# Mutating a nanobody against an Actinoplanes nuclear transport factor 2 family protein

The target, a nuclear transport factor 2 family protein from Actinoplanes (possibly one domain of it): MSELASRLVRVLDEKRYDAMASVFTEDAVVATPTGEARGLAALVEKAQTNRPDGVMTQSFLTNQLITVDGATATIDANLLVVFIREGGSSNLFGERYHLTAVRTAHGWRISRVGGTPLWEAPVPDLKRLVP

The starting nanobody, numbered sequentially rather than by an antibody scheme: EVQLVESGGGLVQPGGSLRLSCAASGGTFGVNLMGWFRQAPGKEREFVAAIYFLSRITAYADSVKGRFTISADNSKNTAYLQMNSLKPEDTAVYYCAKIYTEEKKDWGQGTLVTVSS

The two are predicted to dock like this:
Amino acid sequence: MSELASRLVRVLDEKRYDAMASVFTEDAVVATPTGEARGLAALVEKAQTNRPDGVMTQSFLTNQLITVDGATATIDANLLVVFIREGGSSNLFGERYHLTAVRTAHGWRISRVGGTPLWEAPVPDLKRLVP
Amino acid sequence: EVQLVESGGGLVQPGGSLRLSCAASGGTFGVNLMGWFRQAPGKEREFVAAIYFLSRITAYADSVKGRFTISADNSKNTAYLQMNSLKPEDTAVYYCAKIYTEEKKDWGQGTLVTVSS
């Protein structure tokens, strides 16, 4: 279960959208303060919109509280994202993640991602060291 | 409690453009997520666009993607909605909001946008 949550943030940070099916169910939902996106295609589009060319992210998912009940599990965790932008304007973004996972024939997959944004802060002069 | 002041509404011909502004004052610490909703006569208020001021994470309703652009000026604590290629169906009262959760928002008083020839 902890590895599944780690894969979630890794595929997003590395922009491995082709690997999204190994993390999510086909009908997975992302819930946001502005509404829901449903299905892998919608999730990929949303992830791409938030990570355009010139934006790199590094995510840290910590303090996981995991509850398993049969074929369903929940993961509550702290998420810290470093947004790294070419030309400046980098920032930190802090939120609480609320994940639901289900057991499938191919292992556990995330069926729902919810987030509660808590804070953000600028990081002036952050330098990107890799392309 | 935050106070939100919208401006920039008006009458415009189809195909035209308008830029809405929403200045916020009196906020608290926390994530600064602001957006726009609209309400046409006889319809429910619907989401238009939102932006996190620092992370620049944005969201748009499908009906406005490619035509509307949301932006923010952190130094003025102001969100902007650039509305291009306006259509008669964009006619509505546009409300600025500071969004805390799906169910908790602070609202502005609204600004009317009318798109007609």
């Amino acid at each position: 279960m902890s590895e599944l949550a780690s894969r979630l943030v890794r595929v997003l940070d590395e922009k491995r959208y082709d690997a999204m099916a190994s993390v999510f169910t086909e009908d997975a939902v992302v819930a946001t303060p502005t509404g829901e996106a449903r299905g892998l295609a919608a999730l990929v589009e949303k992830a791409q919109t938030n990570r355009p060319d010139g934006v790199m992210t590094q995510s840290f998912l910590t303090n996981q509280l995991i509850t398993v009940d049969g074929a369903t599990a929940t993961i509550d965790a702290n998420l810290l994202v470093v947004f790294i932008r070419e030309g400046g304007s980098s920032n930190l973004f802090g939120e609480r993640y609320h994940l639901t996972a289900v057991r499938t024939a191919h292992g556990w997959r995330i069926s729902r991602v919810g987030g509660t944004p808590l804070w953000e802060a600028p990081v002036p002069d952050l330098k990107r060291l890799v392309p | 409690e935050v106070q939100l002041v919208e401006s920039g509404g008006g009458l415009v011909q189809p195909g035209g453009s308008l830029r809405l502004s929403c200045a916020a004052s009196g906020g608290t610490f926390g994530v600064n997520l602001m957006g726009w909703f609209r309400q046409a006569p006889g319809k429910e208020r619907e989401f238009v666009a939102a932006i996190y001021f620092l992370s620049r994470i944005t969201a748009y309703a499908d009906s406005v993607k490619g035509r509307f652009t949301i932006s923010a000026d952190n130094s003025k604590n102001t969100a902007y909605l650039q509305m291009n290629s306006l259509k008669p169906e964009d006619t509505a009262v546009y409300y600025c909001a500071k969004i805390y959760t799906e169910e908790k928002k602070d609202w502005g008083q609204g600004t009317l946008v009318t798109v007609s020839s």

All structures and binding outcomes here were computed, so they are predictions rather than experimental measurements.

1. R56Y ranked worse than the parent sequence, at this point the starting design. Arg56, in the binder's CDR2, had sat near the target's Arg85, so removing its positive charge might have been expected to relieve a repulsion. With tyrosine there, however, the calculation could not place the nanobody reliably on the target. The old contacts did not explain the loss, and the arginine stayed.

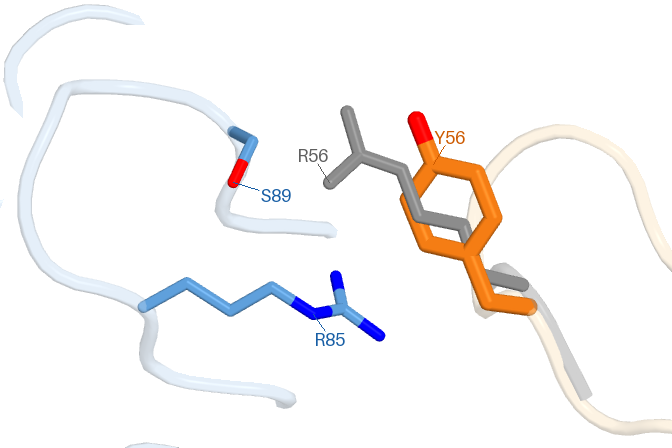
R56Y near the target's Arg85 and Ser89, with the old side chain in gray, the new one in orange and target residues in blue. Only one of the repeated predictions is pictured each time, with dashes for its possible hydrogen bonds; the text goes by what most predictions agree on, which may be fewer bonds.

2. T58S left the ranking about where it was. The binder's Thr58, also in CDR2, only grazed Thr49 and Asn50 on a target helix, and serine did the same. Serine keeps the hydroxyl of threonine and drops a methyl group, which apparently contributed little here. The parent sequence was kept.

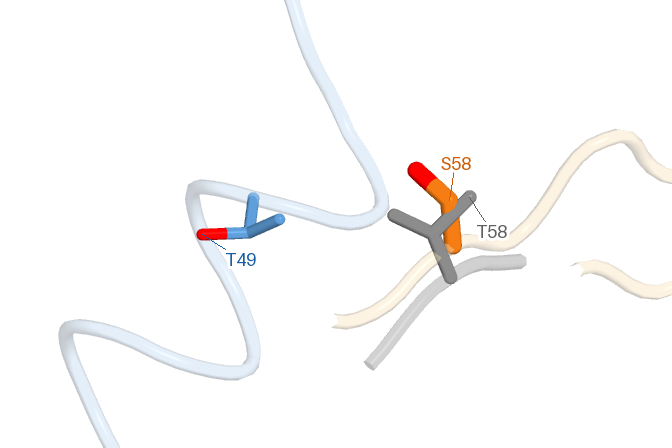
T58S beside the target's Thr49.

3. G30L, A50G and Y52W together were disfavored by the calculation. In the parent sequence, Gly30 of CDR1 lay at the edge of the target's Leu118 and Trp119, and Ala50 of CDR2 brushed the target's Thr34. The binder's Tyr52 had the most substantial role of the three, resting against the target's Phe93 and Pro117. The variant had no dependable binding geometry and was dropped. Tryptophan may have been too bulky for the tyrosine's site, but either of the other mutations could have been responsible.

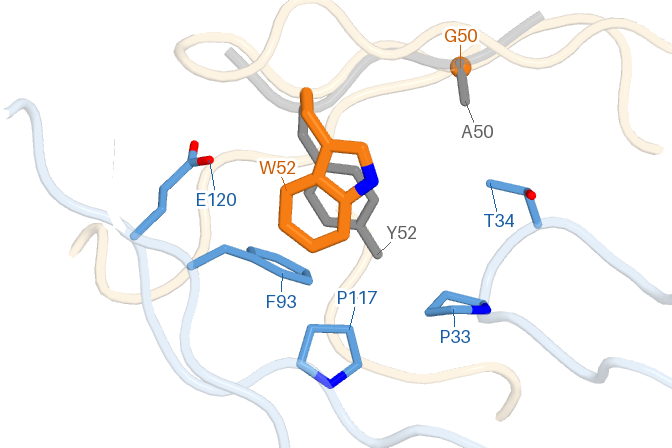
Y52W and A50G with the target's Pro33, Thr34, Phe93, Pro117 and Glu120.

4. I57Q gave a predicted loss. Ile57 of CDR2 had nestled against the target's Asn50 and two aromatic rings, Phe83 and Phe93. A branched hydrocarbon suits such rings, whereas glutamine brings a polar amide that is costly to bury without a hydrogen-bond partner. That mismatch was a plausible cause, although the modelled complex was too uncertain to show where the glutamine went. Isoleucine was retained.

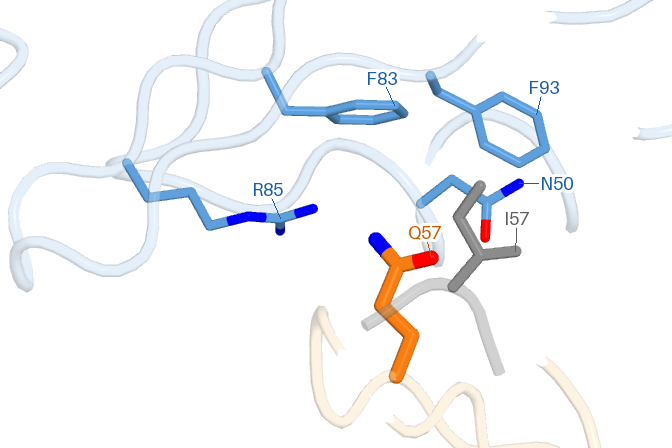
I57Q among the target's Asn50, Phe83, Arg85 and Phe93.

5. With V31F and Y52W, the modelled interaction got weaker. Val31 of CDR1 had fitted against a largely hydrophobic patch formed by the target's Phe93, Pro117, Leu118 and Trp119, and it shared Phe93 and Pro117 with the binder's Tyr52. Both mutations therefore added bulk to the same surface, and no trustworthy arrangement of the two proteins emerged. Crowding was a reasonable inference, though it could not be assigned to one ring or the other. Neither mutation was kept.

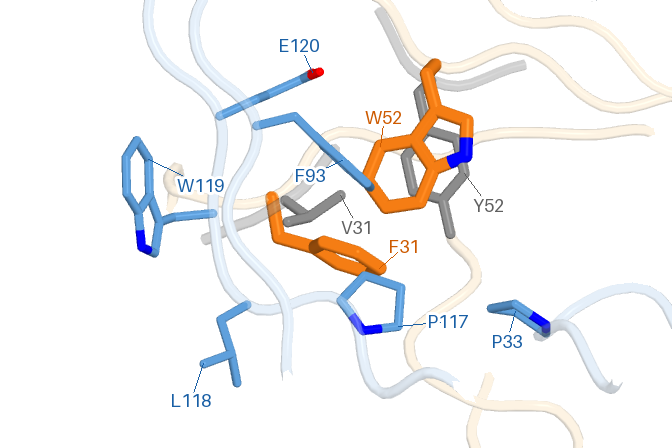
V31F and Y52W facing the target's Pro33, Phe93, Pro117, Leu118, Trp119 and Glu120.

6. T101S produced neither a predicted gain nor a loss. Thr101, in the binder's CDR3, made only glancing contact with the target's Pro33, as did the serine that replaced it. As at binder position 58, trimming a methyl group at the margin of the interface seemed to matter little, and the parent sequence stood.

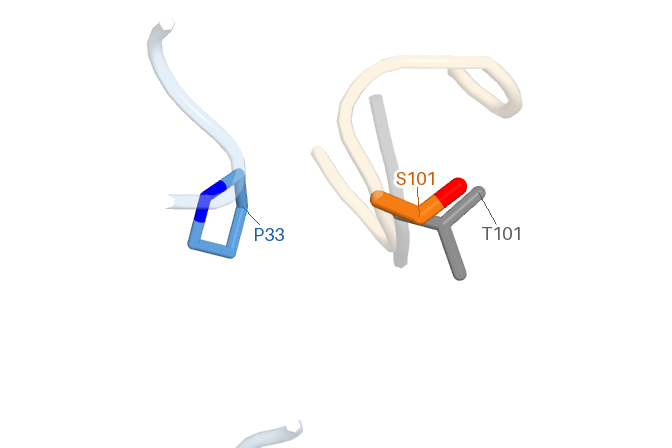
T101S next to the target's Pro33.

7. The combination of S55Q, T58N and E102D ranked worse. Ser55 of CDR2 had lain against the target's Phe83 while its backbone hydrogen-bonded to the target's Arg85 and Glu120. The binder's Thr58 and Glu102 were peripheral, the latter just reaching the target's Pro33 and Gly35 from CDR3. Disturbing the well-connected serine was one possible explanation, but the variant could not be positioned with confidence and the three effects could not be separated. It was set aside.

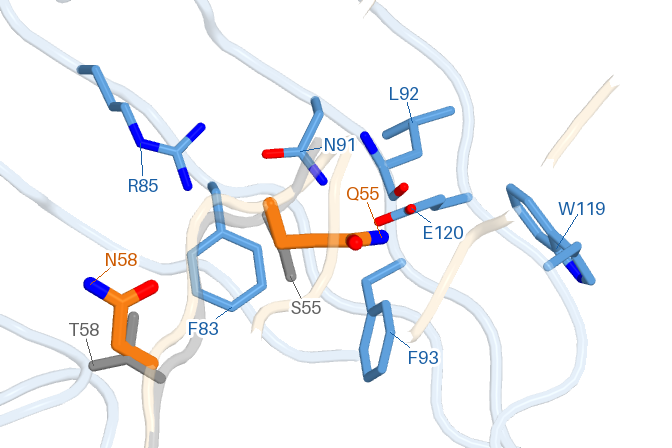
S55Q and T58N, laid onto the parent's pose, with target residues including Phe83, Arg85, Asn91, Phe93 and Glu120.

8. Y52A was disfavored. Alanine removed the ring that the binder's Tyr52 had laid against the target's Phe93 and Pro117, and the model no longer settled on a reliable complex. Aromatic rings pair well with both phenylalanine and proline, and a lone methyl group probably could not span the gap. Because this mutation was made alone, it gave direct evidence that the predicted interface depended on the tyrosine, which remained.

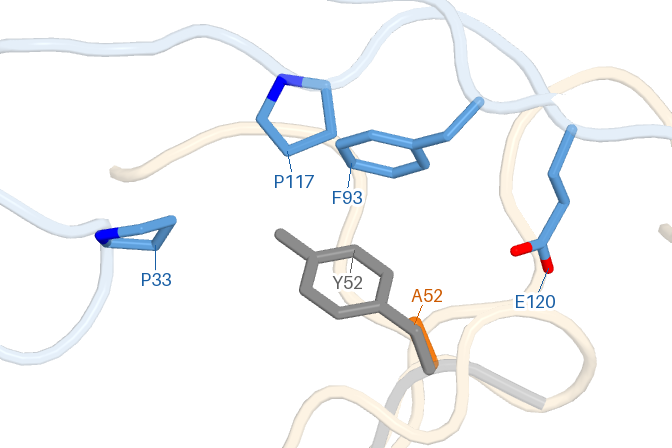
Y52A with the target's Pro33, Phe93, Pro117 and Glu120.

9. N32D, Y52W and T101V brought a predicted loss, and the parent sequence was unchanged. Asn32 of CDR1 had been in light contact with the target's Glu120, so aspartate may have put one negative charge beside another. The binder's Thr101 had only skimmed the target's Pro33. The placement of the variant was again uncertain. Every variant containing Y52W had ranked worse, which cast suspicion on tryptophan against the target's Phe93 and Pro117, but it had never been tested alone.

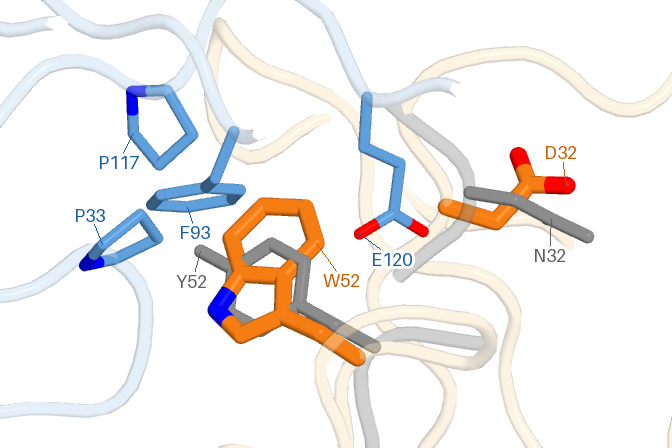
Y52W and N32D near the target's Pro33, Phe93, Pro117 and Glu120.

10. G30W, L33I and S55Y weakened the modelled interaction. Two small binder residues became large aromatics: Gly30 beside the target's Leu118 and Trp119, and Ser55 beside its Phe83, Arg85 and Glu120. Meanwhile Leu33 of CDR1, which had leaned on the target's Pro33, became an isomer that branches closer to the backbone. Any of these changes in shape could have spoiled the fit. With no credible model of the complex to distinguish them, all three were discarded.

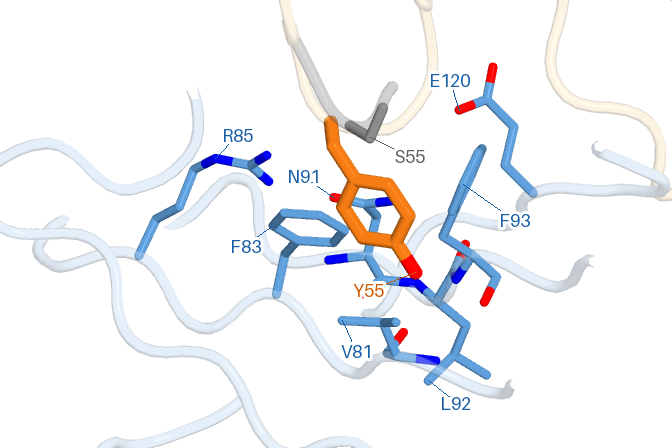
S55Y, laid onto the parent's pose, among the target's Val81, Phe83, Arg85, Asn91, Leu92, Phe93 and Glu120.

11. E102R ranked better. The binder's Glu102 had scarcely reached the target's Pro33 and Gly35, whereas arginine lay along the target's Thr32 and Pro33 and formed a salt bridge with its Glu36. The mutation replaced a negative charge near an acidic target residue with a positive one, on a side chain long enough to make real contact. Both the charge and the added contact probably helped. This variant became the parent sequence.

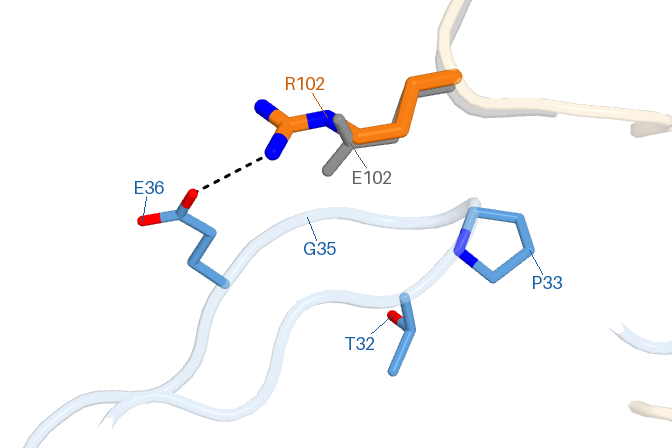
E102R beside the target's Thr32, Pro33, Gly35 and Glu36.

12. S55R, R56H and I57S together ranked about level with the new parent sequence. The binder's Arg55 kept the contact with the target's Phe83 and the backbone hydrogen bond to its Arg85, and also reached its Phe93. His56, like the arginine before it, only brushed the target's Arg85. Ser57 gave up the isoleucine's close fit against the target's Asn50 and Phe83 but hydrogen-bonded to that asparagine. Gains and losses may have cancelled. The variant was not adopted, but it showed that in this combination binder position 55 could hold a long side chain and position 57 a small polar one.

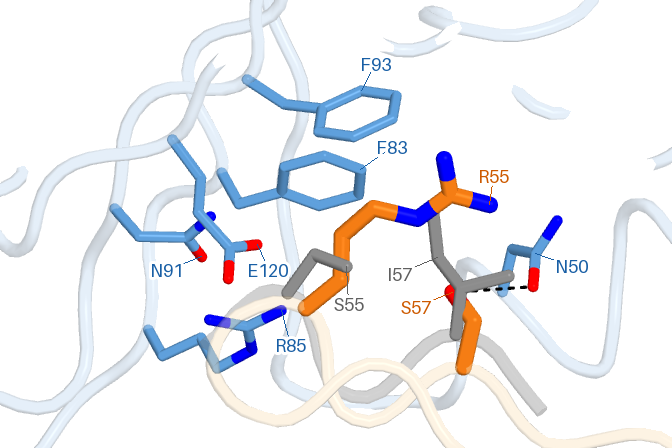
S55R and I57S with the target's Asn50, Phe83, Arg85, Asn91, Phe93 and Glu120.

13. The calculation disfavored G30H with I57V. The binder's Gly30 had been loosely adjacent to the target's Leu118, Trp119 and Glu120, and Ile57 had rested on the target's Asn50 and Phe83. Valine is one carbon smaller and, unlike serine, has no side-chain hydrogen bond to offer in exchange for lost contact. The histidine might equally have been at fault, since the variant's position on the target was unresolved. Neither was carried forward.

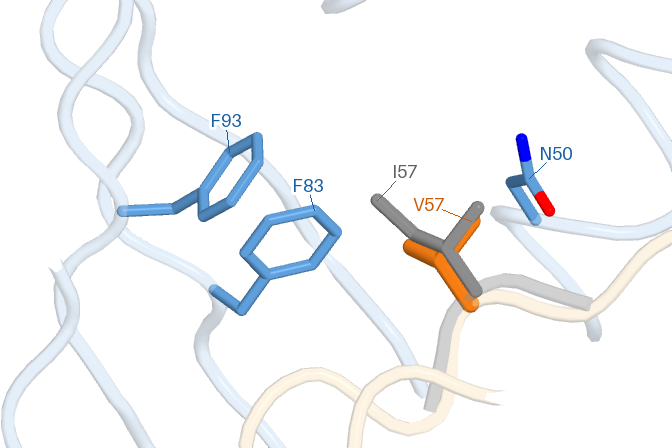
I57V near the target's Asn50, Phe83 and Phe93.

14. V31I, I57N and R102P caused a large predicted loss. All three altered binder residues with established contacts: Val31 against the target's Phe93 and its stretch from Pro117 to Glu120, Ile57 against its Asn50 and Phe83, and Arg102 against its Thr32, Pro33 and Glu36. Proline could not preserve the salt bridge to Glu36, and its ring may also have constrained CDR3. No convincing complex was obtained, so the share due to each mutation remained unknown. The parent sequence was retained.

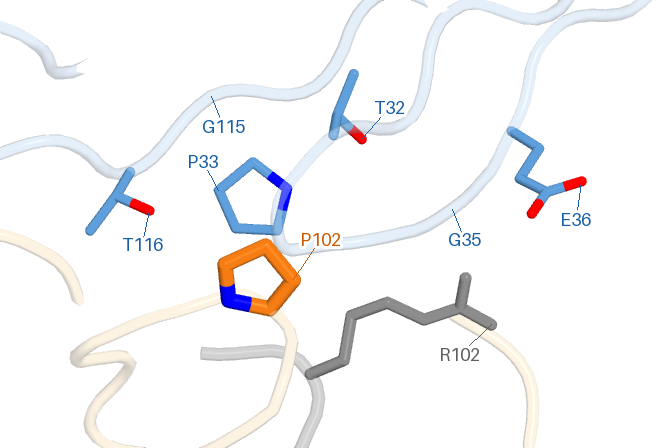
R102P with the target's Thr32, Pro33, Gly35, Glu36, Gly115 and Thr116.

15. F53L, L54R and T58I, all in CDR2, ranked far better. The binder's Leu54 had lain across the target's Asn91, Glu120, Ala121 and Pro122. Arg54 instead pressed against Glu120 and hydrogen-bonded through its backbone to both Asn91 and Glu120. Its positive charge may have suited the glutamate, although no salt bridge appeared. Ile58 gained a backbone hydrogen bond to the target's Asn50, while Leu53, like the phenylalanine before it, only grazed Glu120.

Unmutated binder residues changed partners too. Tyr52 gained contact with the target's Glu120, and Ser55 moved from the target's Phe83 to its Phe93 and gained a hydrogen bond to Glu120. Val31 lost its contact with the target's Phe93, and Ile57 its contact with Asn50. The pattern suggested that the loop had reseated as a whole, with no single mutation demonstrably responsible. All three entered the parent sequence.

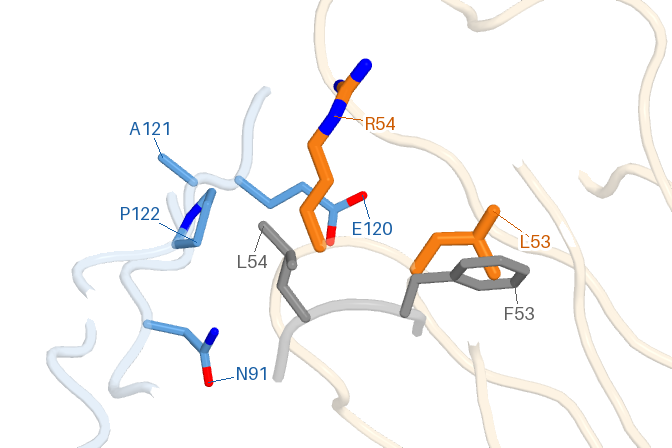
L54R and F53L facing the target's Asn91, Glu120, Ala121 and Pro122.

16. With N32T, S55T and I58L, the modelled interaction got much weaker. The binder's Thr32 and Leu58 kept their predecessors' backbone hydrogen bonds to the target's Glu120 and Asn50, respectively. The visible changes centered on the binder's Thr55, which retained the backbone bond to the target's Arg85 and the side-chain bond to Glu120. It lost its backbone bond to Glu120, however, and traded contact with the target's Phe93 for Asn91. The neighboring binder residue, Arg54, lost its own backbone bond to Asn91. Threonine's extra methyl group may have nudged the loop out of place, though the mutation was not isolated. These chemically conservative changes were all rejected.

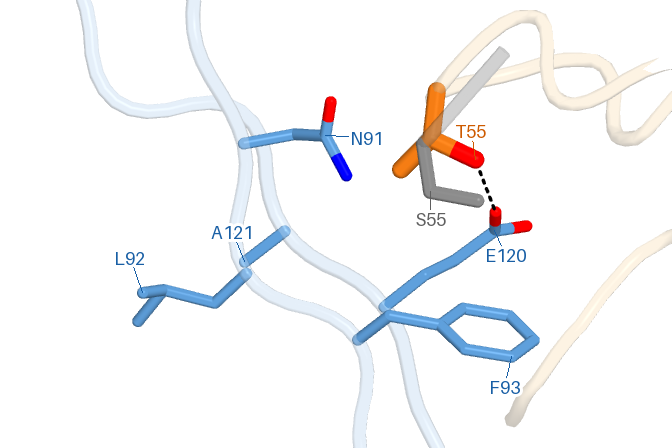
S55T among the target's Asn91, Leu92, Phe93, Glu120 and Ala121.

17. G30R and R102Q gave a predicted gain. Where glycine had hardly engaged the target, the binder's Arg30 lay against the target's Trp119 and formed a backbone-to-backbone hydrogen bond with its Glu120. Arginine's long chain and flat, charged tip are well suited to a tryptophan ring. In CDR3, Gln102 gave up the salt bridge to the target's Glu36 but also removed a positive charge that had been close to the target's Arg112. It hydrogen-bonded to the backbone of the target's Thr32 and rested on Pro33 and Gly35. Either mutation, or both, could have supplied the gain, and both were kept.

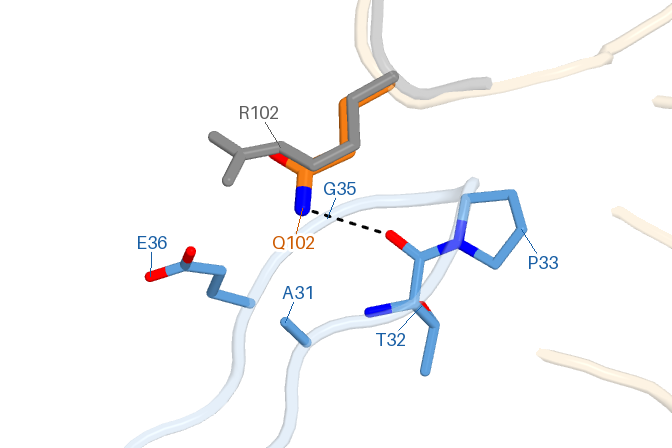
R102Q beside the target's Ala31, Thr32, Pro33, Gly35 and Glu36.

That variant was the best overall. It differed from the start by G30R, F53L, L54R, T58I and E102Q, ranked far better, and had a confidently predicted interface.

The final sequence: EVQLVESGGGLVQPGGSLRLSCAASGGTFRVNLMGWFRQAPGKEREFVAAIYLRSRIIAYADSVKGRFTISADNSKNTAYLQMNSLKPEDTAVYYCAKIYTQEKKDWGQGTLVTVSS

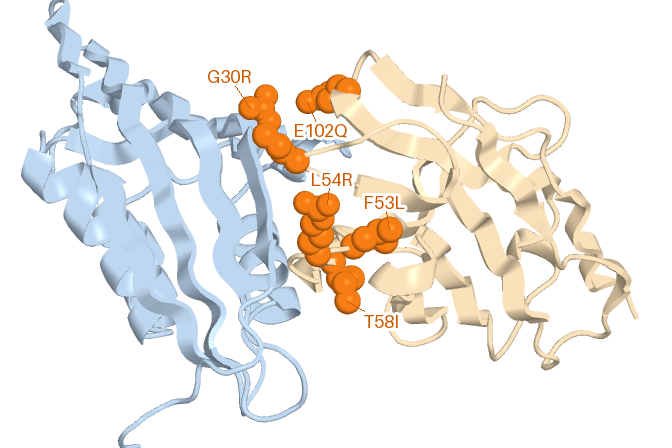
The final complex, with the target in pale blue, the binder in pale orange and the side chains that differ from the start as orange spheres.

The predictions favored a binder that covered the target's hydrophobic surface at Phe83, Phe93 and Pro117 to Trp119. The binder did this with an aromatic ring at Tyr52, compact aliphatic side chains at Val31 and Ile57, and the long chain of Arg30 against the tryptophan. The predictions also favored hydrogen bonds around the target's Glu120, supplied by the binder's Arg30, Asn32, Arg54 and Ser55. Further bonds ran from Arg54 to the target's Asn91, Ser55 to its Arg85, Arg56 to its Gly87 and Ile58 to its Asn50. Many involved the binder's backbone, so side chains that preserved loop shape probably mattered as much as those that touched the target.

Around the target's Thr32 to Glu36, the calculation favored arginine at binder position 102, or glutamine alongside Arg30, over the original glutamate. The binder's Leu33, Ile99 and Phe47 provided hydrophobic cover for the target's Pro33 and Thr34, and its framework Lys65 paired with the target's Glu45, although none of these was tested alone.

The clearest mutations to avoid, each a predicted loss by itself, were Y52A, R56Y and I57Q. Tryptophan at binder position 52, larger residues at 31, aromatics at 30, and glutamine, tyrosine or threonine at 55 appeared only in disfavored combinations, so the case against each was less certain.